# Shaping a minibinder against a Rieske protein

Our target is a Rieske protein from Acidicapsa, a member of a family that carries a 2Fe-2S iron-sulfur cluster. The site is made mostly of loops, with short stretches of strand and a little helix, and we approach it with a 90-residue minibinder.

Target sequence: MPELVRICAEAELPREGEVCEMADGALCVARVNGEIAVMSNVCPHNEGPLGQGMVEDGRVVCPYHGWAFDVKTGAALHNPTARVPIFEAVVRDGQLLVRPPERPE

Starting binder: SKELKKIIKEYARKNGLSYEEMEAIFAAGGVELDDSYEKELMAETEEELDVSISGLSRMLANPSKFSKEKLLHIEAFRNIMKMMLDKKQQ

On the target, the loops present H45, N46, P63, Y64, H65 and H78, the strands supply M54, E56, V61, G66 and W67, and Q52 sits in a helix. Nobody has measured affinity here, so every structure and outcome is a computed prediction. Each round mutates the best design so far, which we call the parent.

## Helix 5 and the target's Q52

We begin with K70R, in the binder's helix 5, and it ranks higher than the starting design. The lysine hydrogen bonds to the target's Q52. Arginine keeps that bond and also lies against the target's P63 and Y64. Its broad, flat guanidinium group probably helps by offering both hydrogen-bond donors and a surface for rings to rest on. R70 goes into the parent.

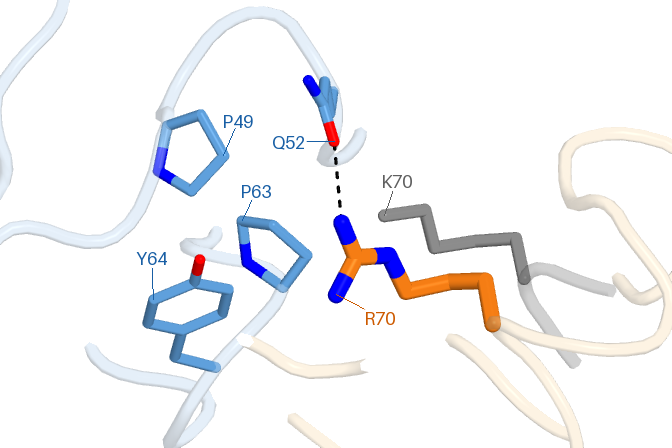
K70R beside the target's Q52, P63 and Y64, with the old side chain in gray, the new one in orange and target residues in blue. Throughout, dashed lines are the polar contacts of just the one model drawn; a bond that most other predictions lack is treated as absent in the text.

At the same position, R70T ranks lower. Threonine makes no lasting contact with the target, the binder settles differently, and several contacts from its helix 4 disappear. Threonine is likely too short to span a gap that lysine and arginine both cross. We keep arginine.

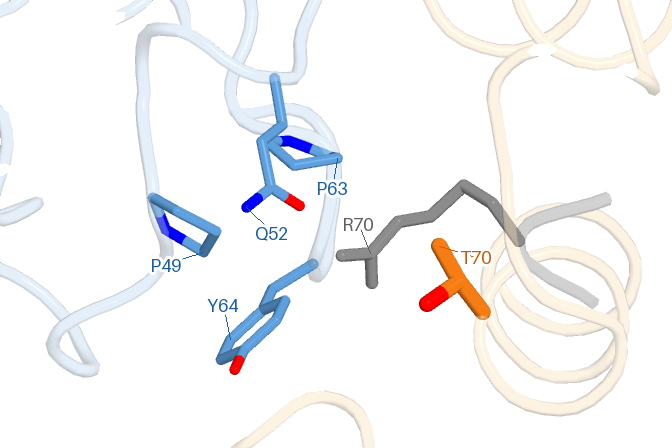
R70T, shown with the target's P49, Q52, P63 and Y64.

## Helix 4 and the loop before it

Next comes S52M, in the binder's helix 4, which the calculation disfavors. Serine hydrogen bonds to the target's W67 and to the backbone of its H65. Methionine gives up those bonds and only leans on the target's G66. This spot seems to suit a small polar group, so serine stays.

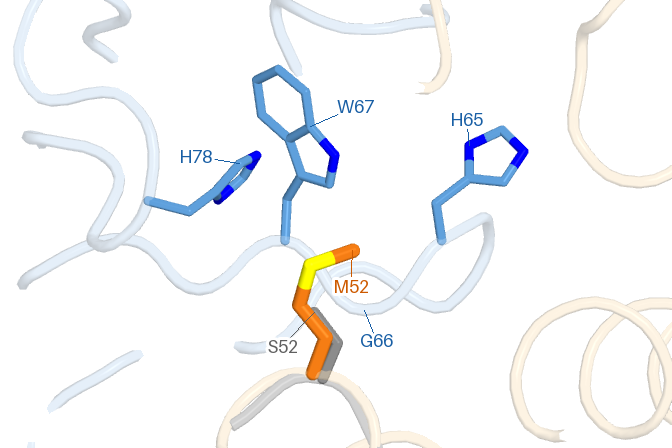
S52M near the target's H65, G66 and W67, with the old binder overlaid on the new pose.

Round four combines G55V and R58P in helix 4, and the pair ranks far lower. In the parent, G55 just grazes the target's V61 and G66, while R58 forms a salt bridge with the target's E56. The mutant cannot be placed on the target with confidence. Valine may crowd the interface and proline may disrupt the helix, but this round cannot separate them. Both are dropped.

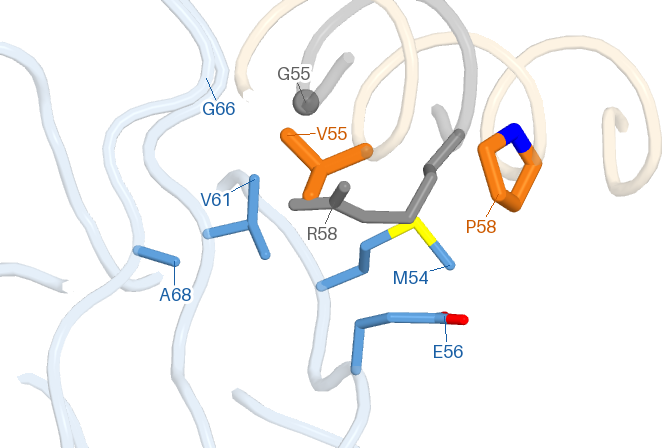
G55V and R58P, with the target's M54, E56, V61 and G66.

E44L, in the loop before helix 4, also ranks below the parent. Glutamate hydrogen bonds to the target's H45, whereas leucine finds no steady partner. The binder's E40 picks up a bond to that histidine, but apparently does not make up for the loss. Glutamate remains.

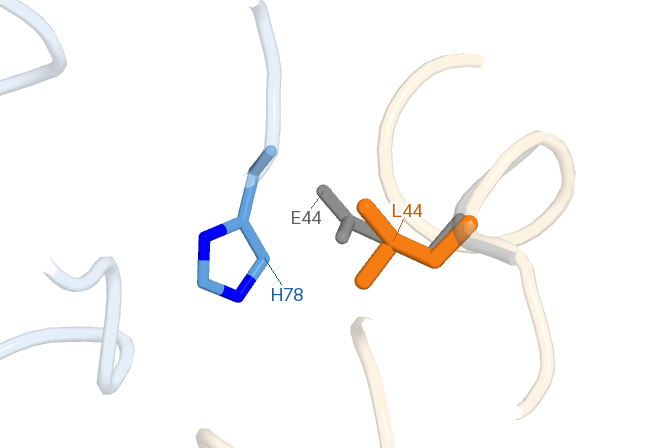
E44L and the target's H78, with the old binder superimposed on the new pose.

Back in helix 4, the calculation favors M59L. Methionine touches the target's M54, V61, C62 and P63, a largely nonpolar patch. Leucine lets go of C62 but keeps the rest, and the binder's nearby N62 now meets the target's M54. A compact, less flexible side chain may fit this patch more neatly. L59 is carried forward.

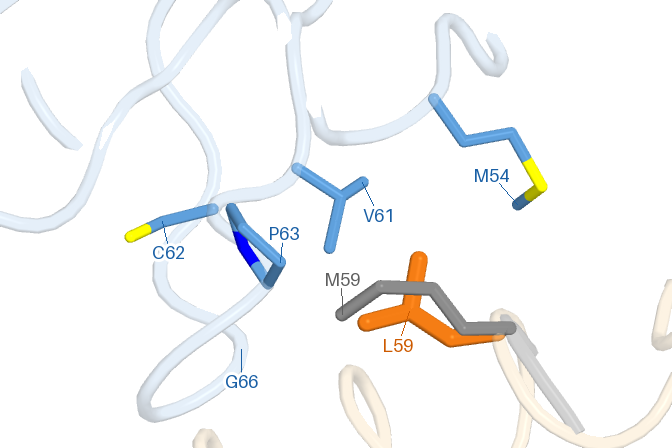
M59L among the target's M54, V61, C62 and P63.

## Helix 2 and the target's Y64

With G29R, in the binder's helix 2, the ranking is essentially unchanged. Glycine hydrogen bonds through its backbone to the target's Y64. Arginine retains this, rests against the tyrosine and bonds to the target's Q52. Meanwhile the binder's R70 loses its own bond to Q52 and its contact with P63, so gains and losses may cancel. The parent stands.

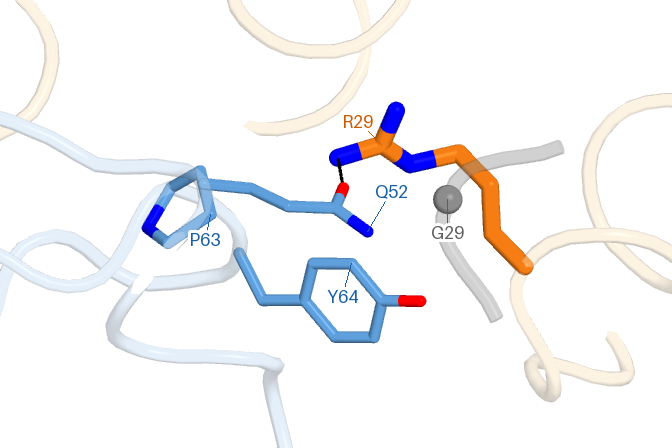
G29R near the target's Q52, P63 and Y64, with the old binder laid over the new pose.

## Along the face of helix 4

V51I and R58G together leave the ranking about level. Valine touches the target's H78, and the larger isoleucine reaches W67 as well. Glycine at 58 gives up the salt bridge to the target's E56 and only brushes that region. The effects could offset each other, or both could be small. Neither mutation is kept.

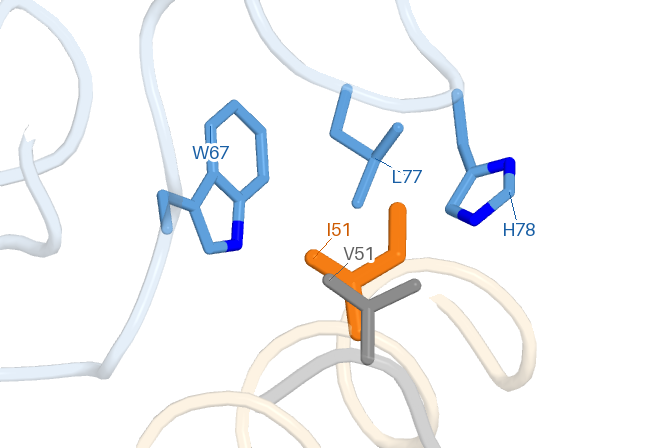
V51I beside the target's W67, L77 and H78.

L59Y is strongly disfavored. Leucine sits against the target's M54, V61 and P63, but with tyrosine the prediction finds no reliable arrangement for the complex. Since this patch accommodates methionine and leucine, a rigid ring tipped with a hydroxyl is probably too bulky or too polar. We stay with leucine.

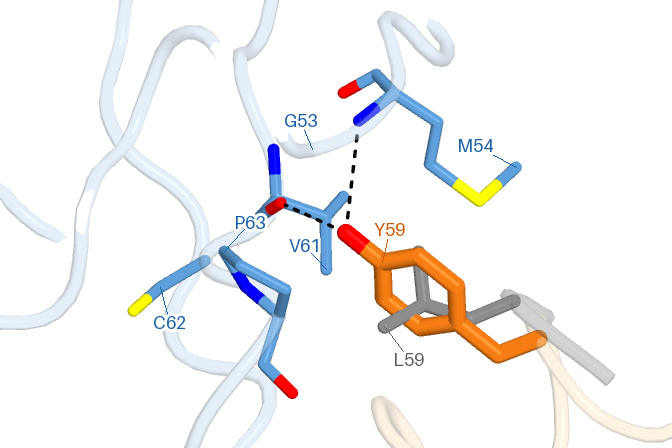
L59Y, with the target's G53, M54, V61, C62 and P63.

## The edge near the target's H45 and N46

E40P, in the binder's helix 3, ranks about the same as the parent. Glutamate only skims the target's H45 and N46, and proline has no steady contact. The binder's M42 takes up those residues, while its G29, V31 and Y37 lose contacts with the target's Y64 and H65. This edge seems able to rearrange at little cost. Proline is not adopted.

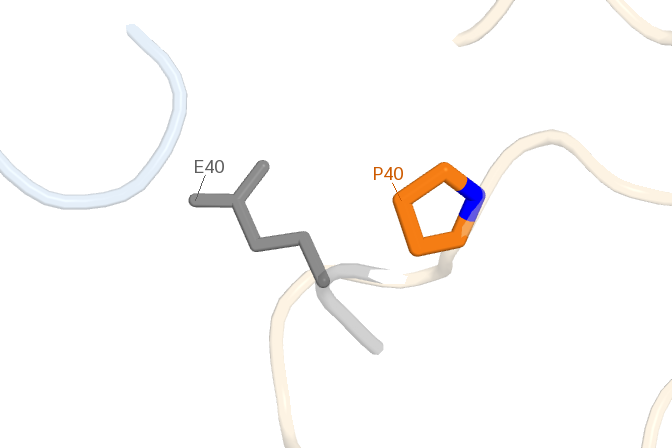
E40P, with the old binder overlaid on the new pose and no target residue near enough to draw.

The calculation is similarly indifferent to V31Y, in the loop after helix 2. Valine touches the target's Y64, whereas tyrosine lies against N46 and H65. The binder's Y37 loses its hold on that histidine, so one aromatic ring may simply be standing in for another. Valine stays.

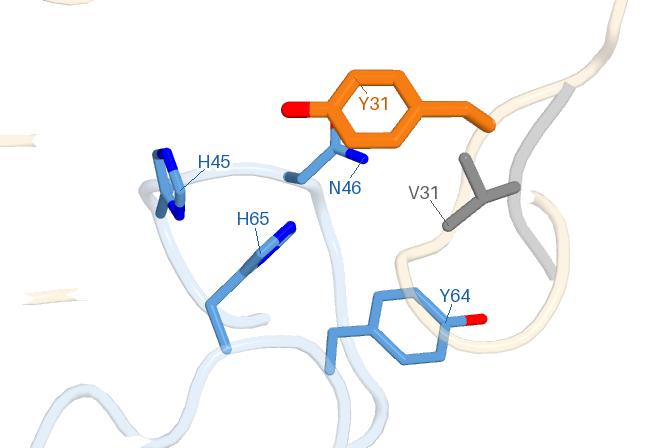
V31Y among the target's H45, N46, Y64 and H65.

## Around the target's H65 and G66

L56M, in helix 4, ranks higher. Leucine contacts the target's H65 and G66. Methionine stays against H65, and its backbone now hydrogen bonds to that residue's backbone. The binder's G29 also switches its backbone bonding from the target's Y64 to N46 and H65. An unbranched side chain may let the chains settle together, though the contacts shift too widely to single out a cause. M56 joins the parent.

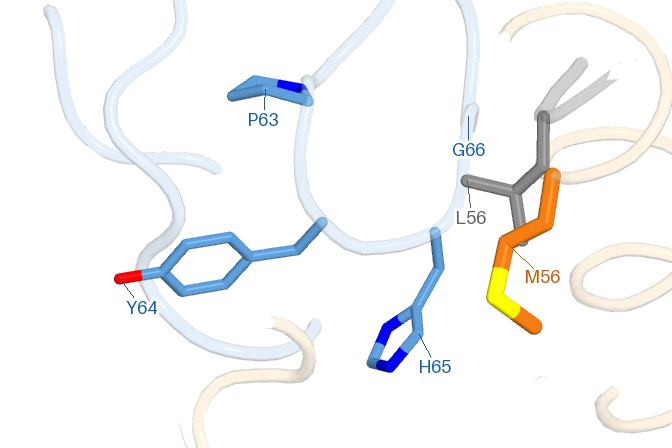
L56M next to the target's P63, Y64, H65 and G66.

On this new parent, G29R ranks lower. Glycine's backbone bonds to the target's N46 and H65 are replaced by a side-chain contact with Y64. The binder also loses the M56 backbone bond and the contact between its F77 and the target's H65. A mutation that was neutral earlier now carries a cost, plausibly because it loosens the hold on this histidine. It is set aside.

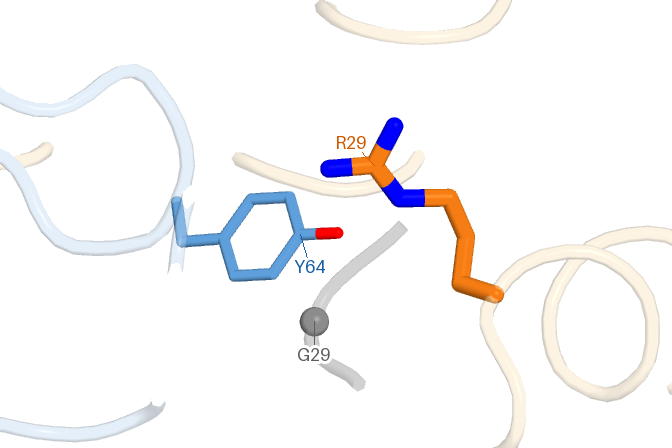
G29R and the target's Y64, with the old binder superimposed on the new pose.

G55K, in helix 4, falls far below the parent. Glycine lies in light contact with the target's H65 and G66. Lysine forms a salt bridge with the target's E56 and presses against V61 and G66, but the binder moves, and its E48 loses the target's W67. The helix probably passes too close to leave room for a side chain, even one that finds an opposite charge. Glycine is retained.

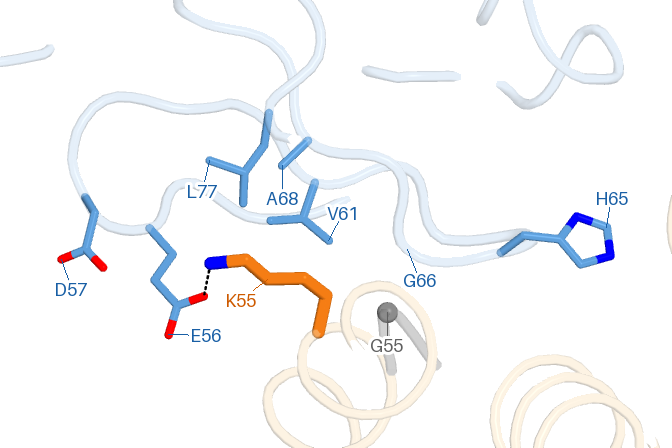
G55K, with the target's E56, V61, H65 and G66.

Now G29R is paired with F77E, in helix 5, and the combination is favored. Again R29 trades glycine's backbone bonds for contact with the target's Y64, and the M56 backbone bond goes. At binder position 77, phenylalanine only rests against the target's H65, while glutamate both touches it and hydrogen bonds to it. A carboxylate is a natural partner for a histidine NH. Because G29R alone ranks lower on the same parent, F77E is the likely source of the gain, though it is never tested by itself. Both go forward.

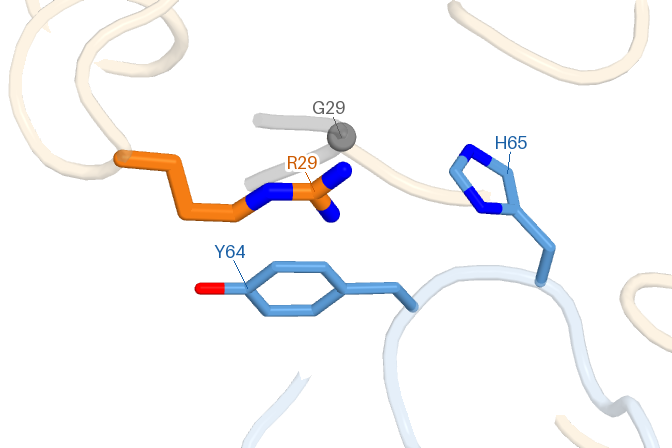
G29R beside the target's Y64 and H65, with the old binder laid over the new pose.

M56I makes no appreciable difference to the ranking. Methionine and isoleucine both lie against the target's H65, and the backbone bond is already absent in this parent. Isoleucine is branched, so branching alone cannot explain why leucine fared less well earlier. Methionine is kept.

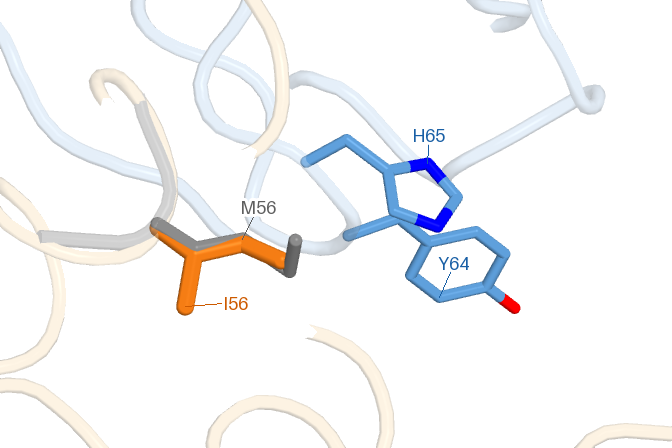
M56I near the target's Y64 and H65.

Tried on the present parent, G55K again ranks far lower. Where glycine lightly meets the target's H65 and G66, lysine leaves no trustworthy model of the complex. Crowding remains the likeliest explanation, and the mutation is discarded.

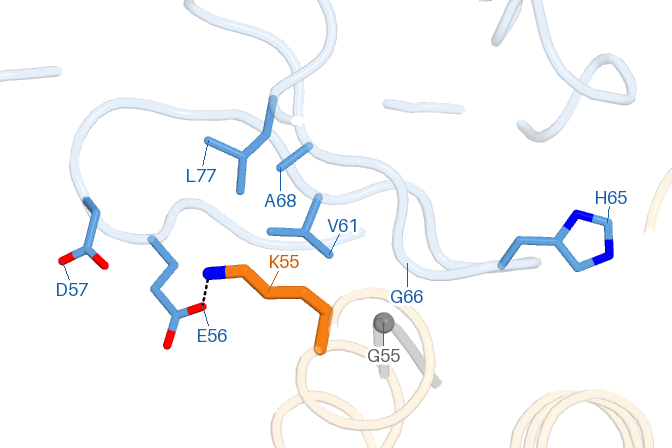
G55K, shown with the target's E56, V61, H65, G66 and A68.

## What this target wants

The best design carries G29R, L56M, M59L, K70R and F77E. It ranks far higher than the start, and its interface is predicted with confidence.

Final binder: SKELKKIIKEYARKNGLSYEEMEAIFAARGVELDDSYEKELMAETEEELDVSISGMSRLLANPSKFSKERLLHIEAERNIMKMMLDKKQQ

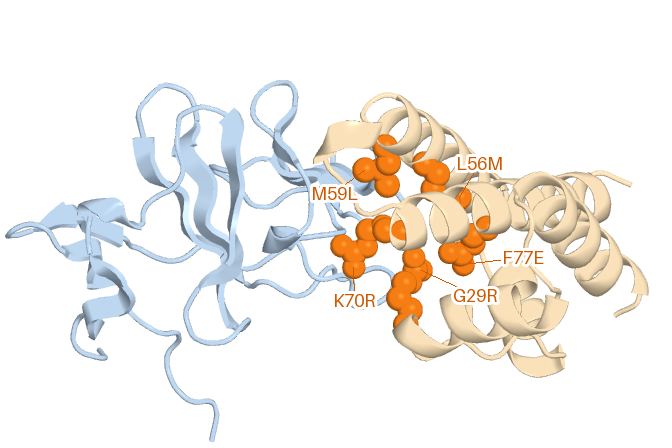
The final complex, with the target in pale blue, the binder in pale orange and side chains that differ from the start as orange spheres.

The predictions favor an interface carried by the binder's helices 4 and 5. Around the target's H65, they favor nonpolar contact from methionine or isoleucine at binder position 56, alongside M81 and a hydrogen-bonding glutamate at 77, here accompanied by R29. The patch at the target's M54 and P63 suits a compact aliphatic residue, L59, with the binder's F66 close by.

The polar contacts call for the right length: a long arginine at 70 for the target's Q52, a small serine at 52 for its W67, and a glutamate at 44 for its H45. Binder positions 31 and 40 appear more tolerant, while the value of arginine at 29 depends on its surroundings.

The calculation disfavors nonpolar replacements at binder positions 44 and 52, a short side chain at 70 and tyrosine at 59, and proline at 58 remains suspect. Above all, it favors keeping glycine at 55, where every design with a side chain ranks far lower.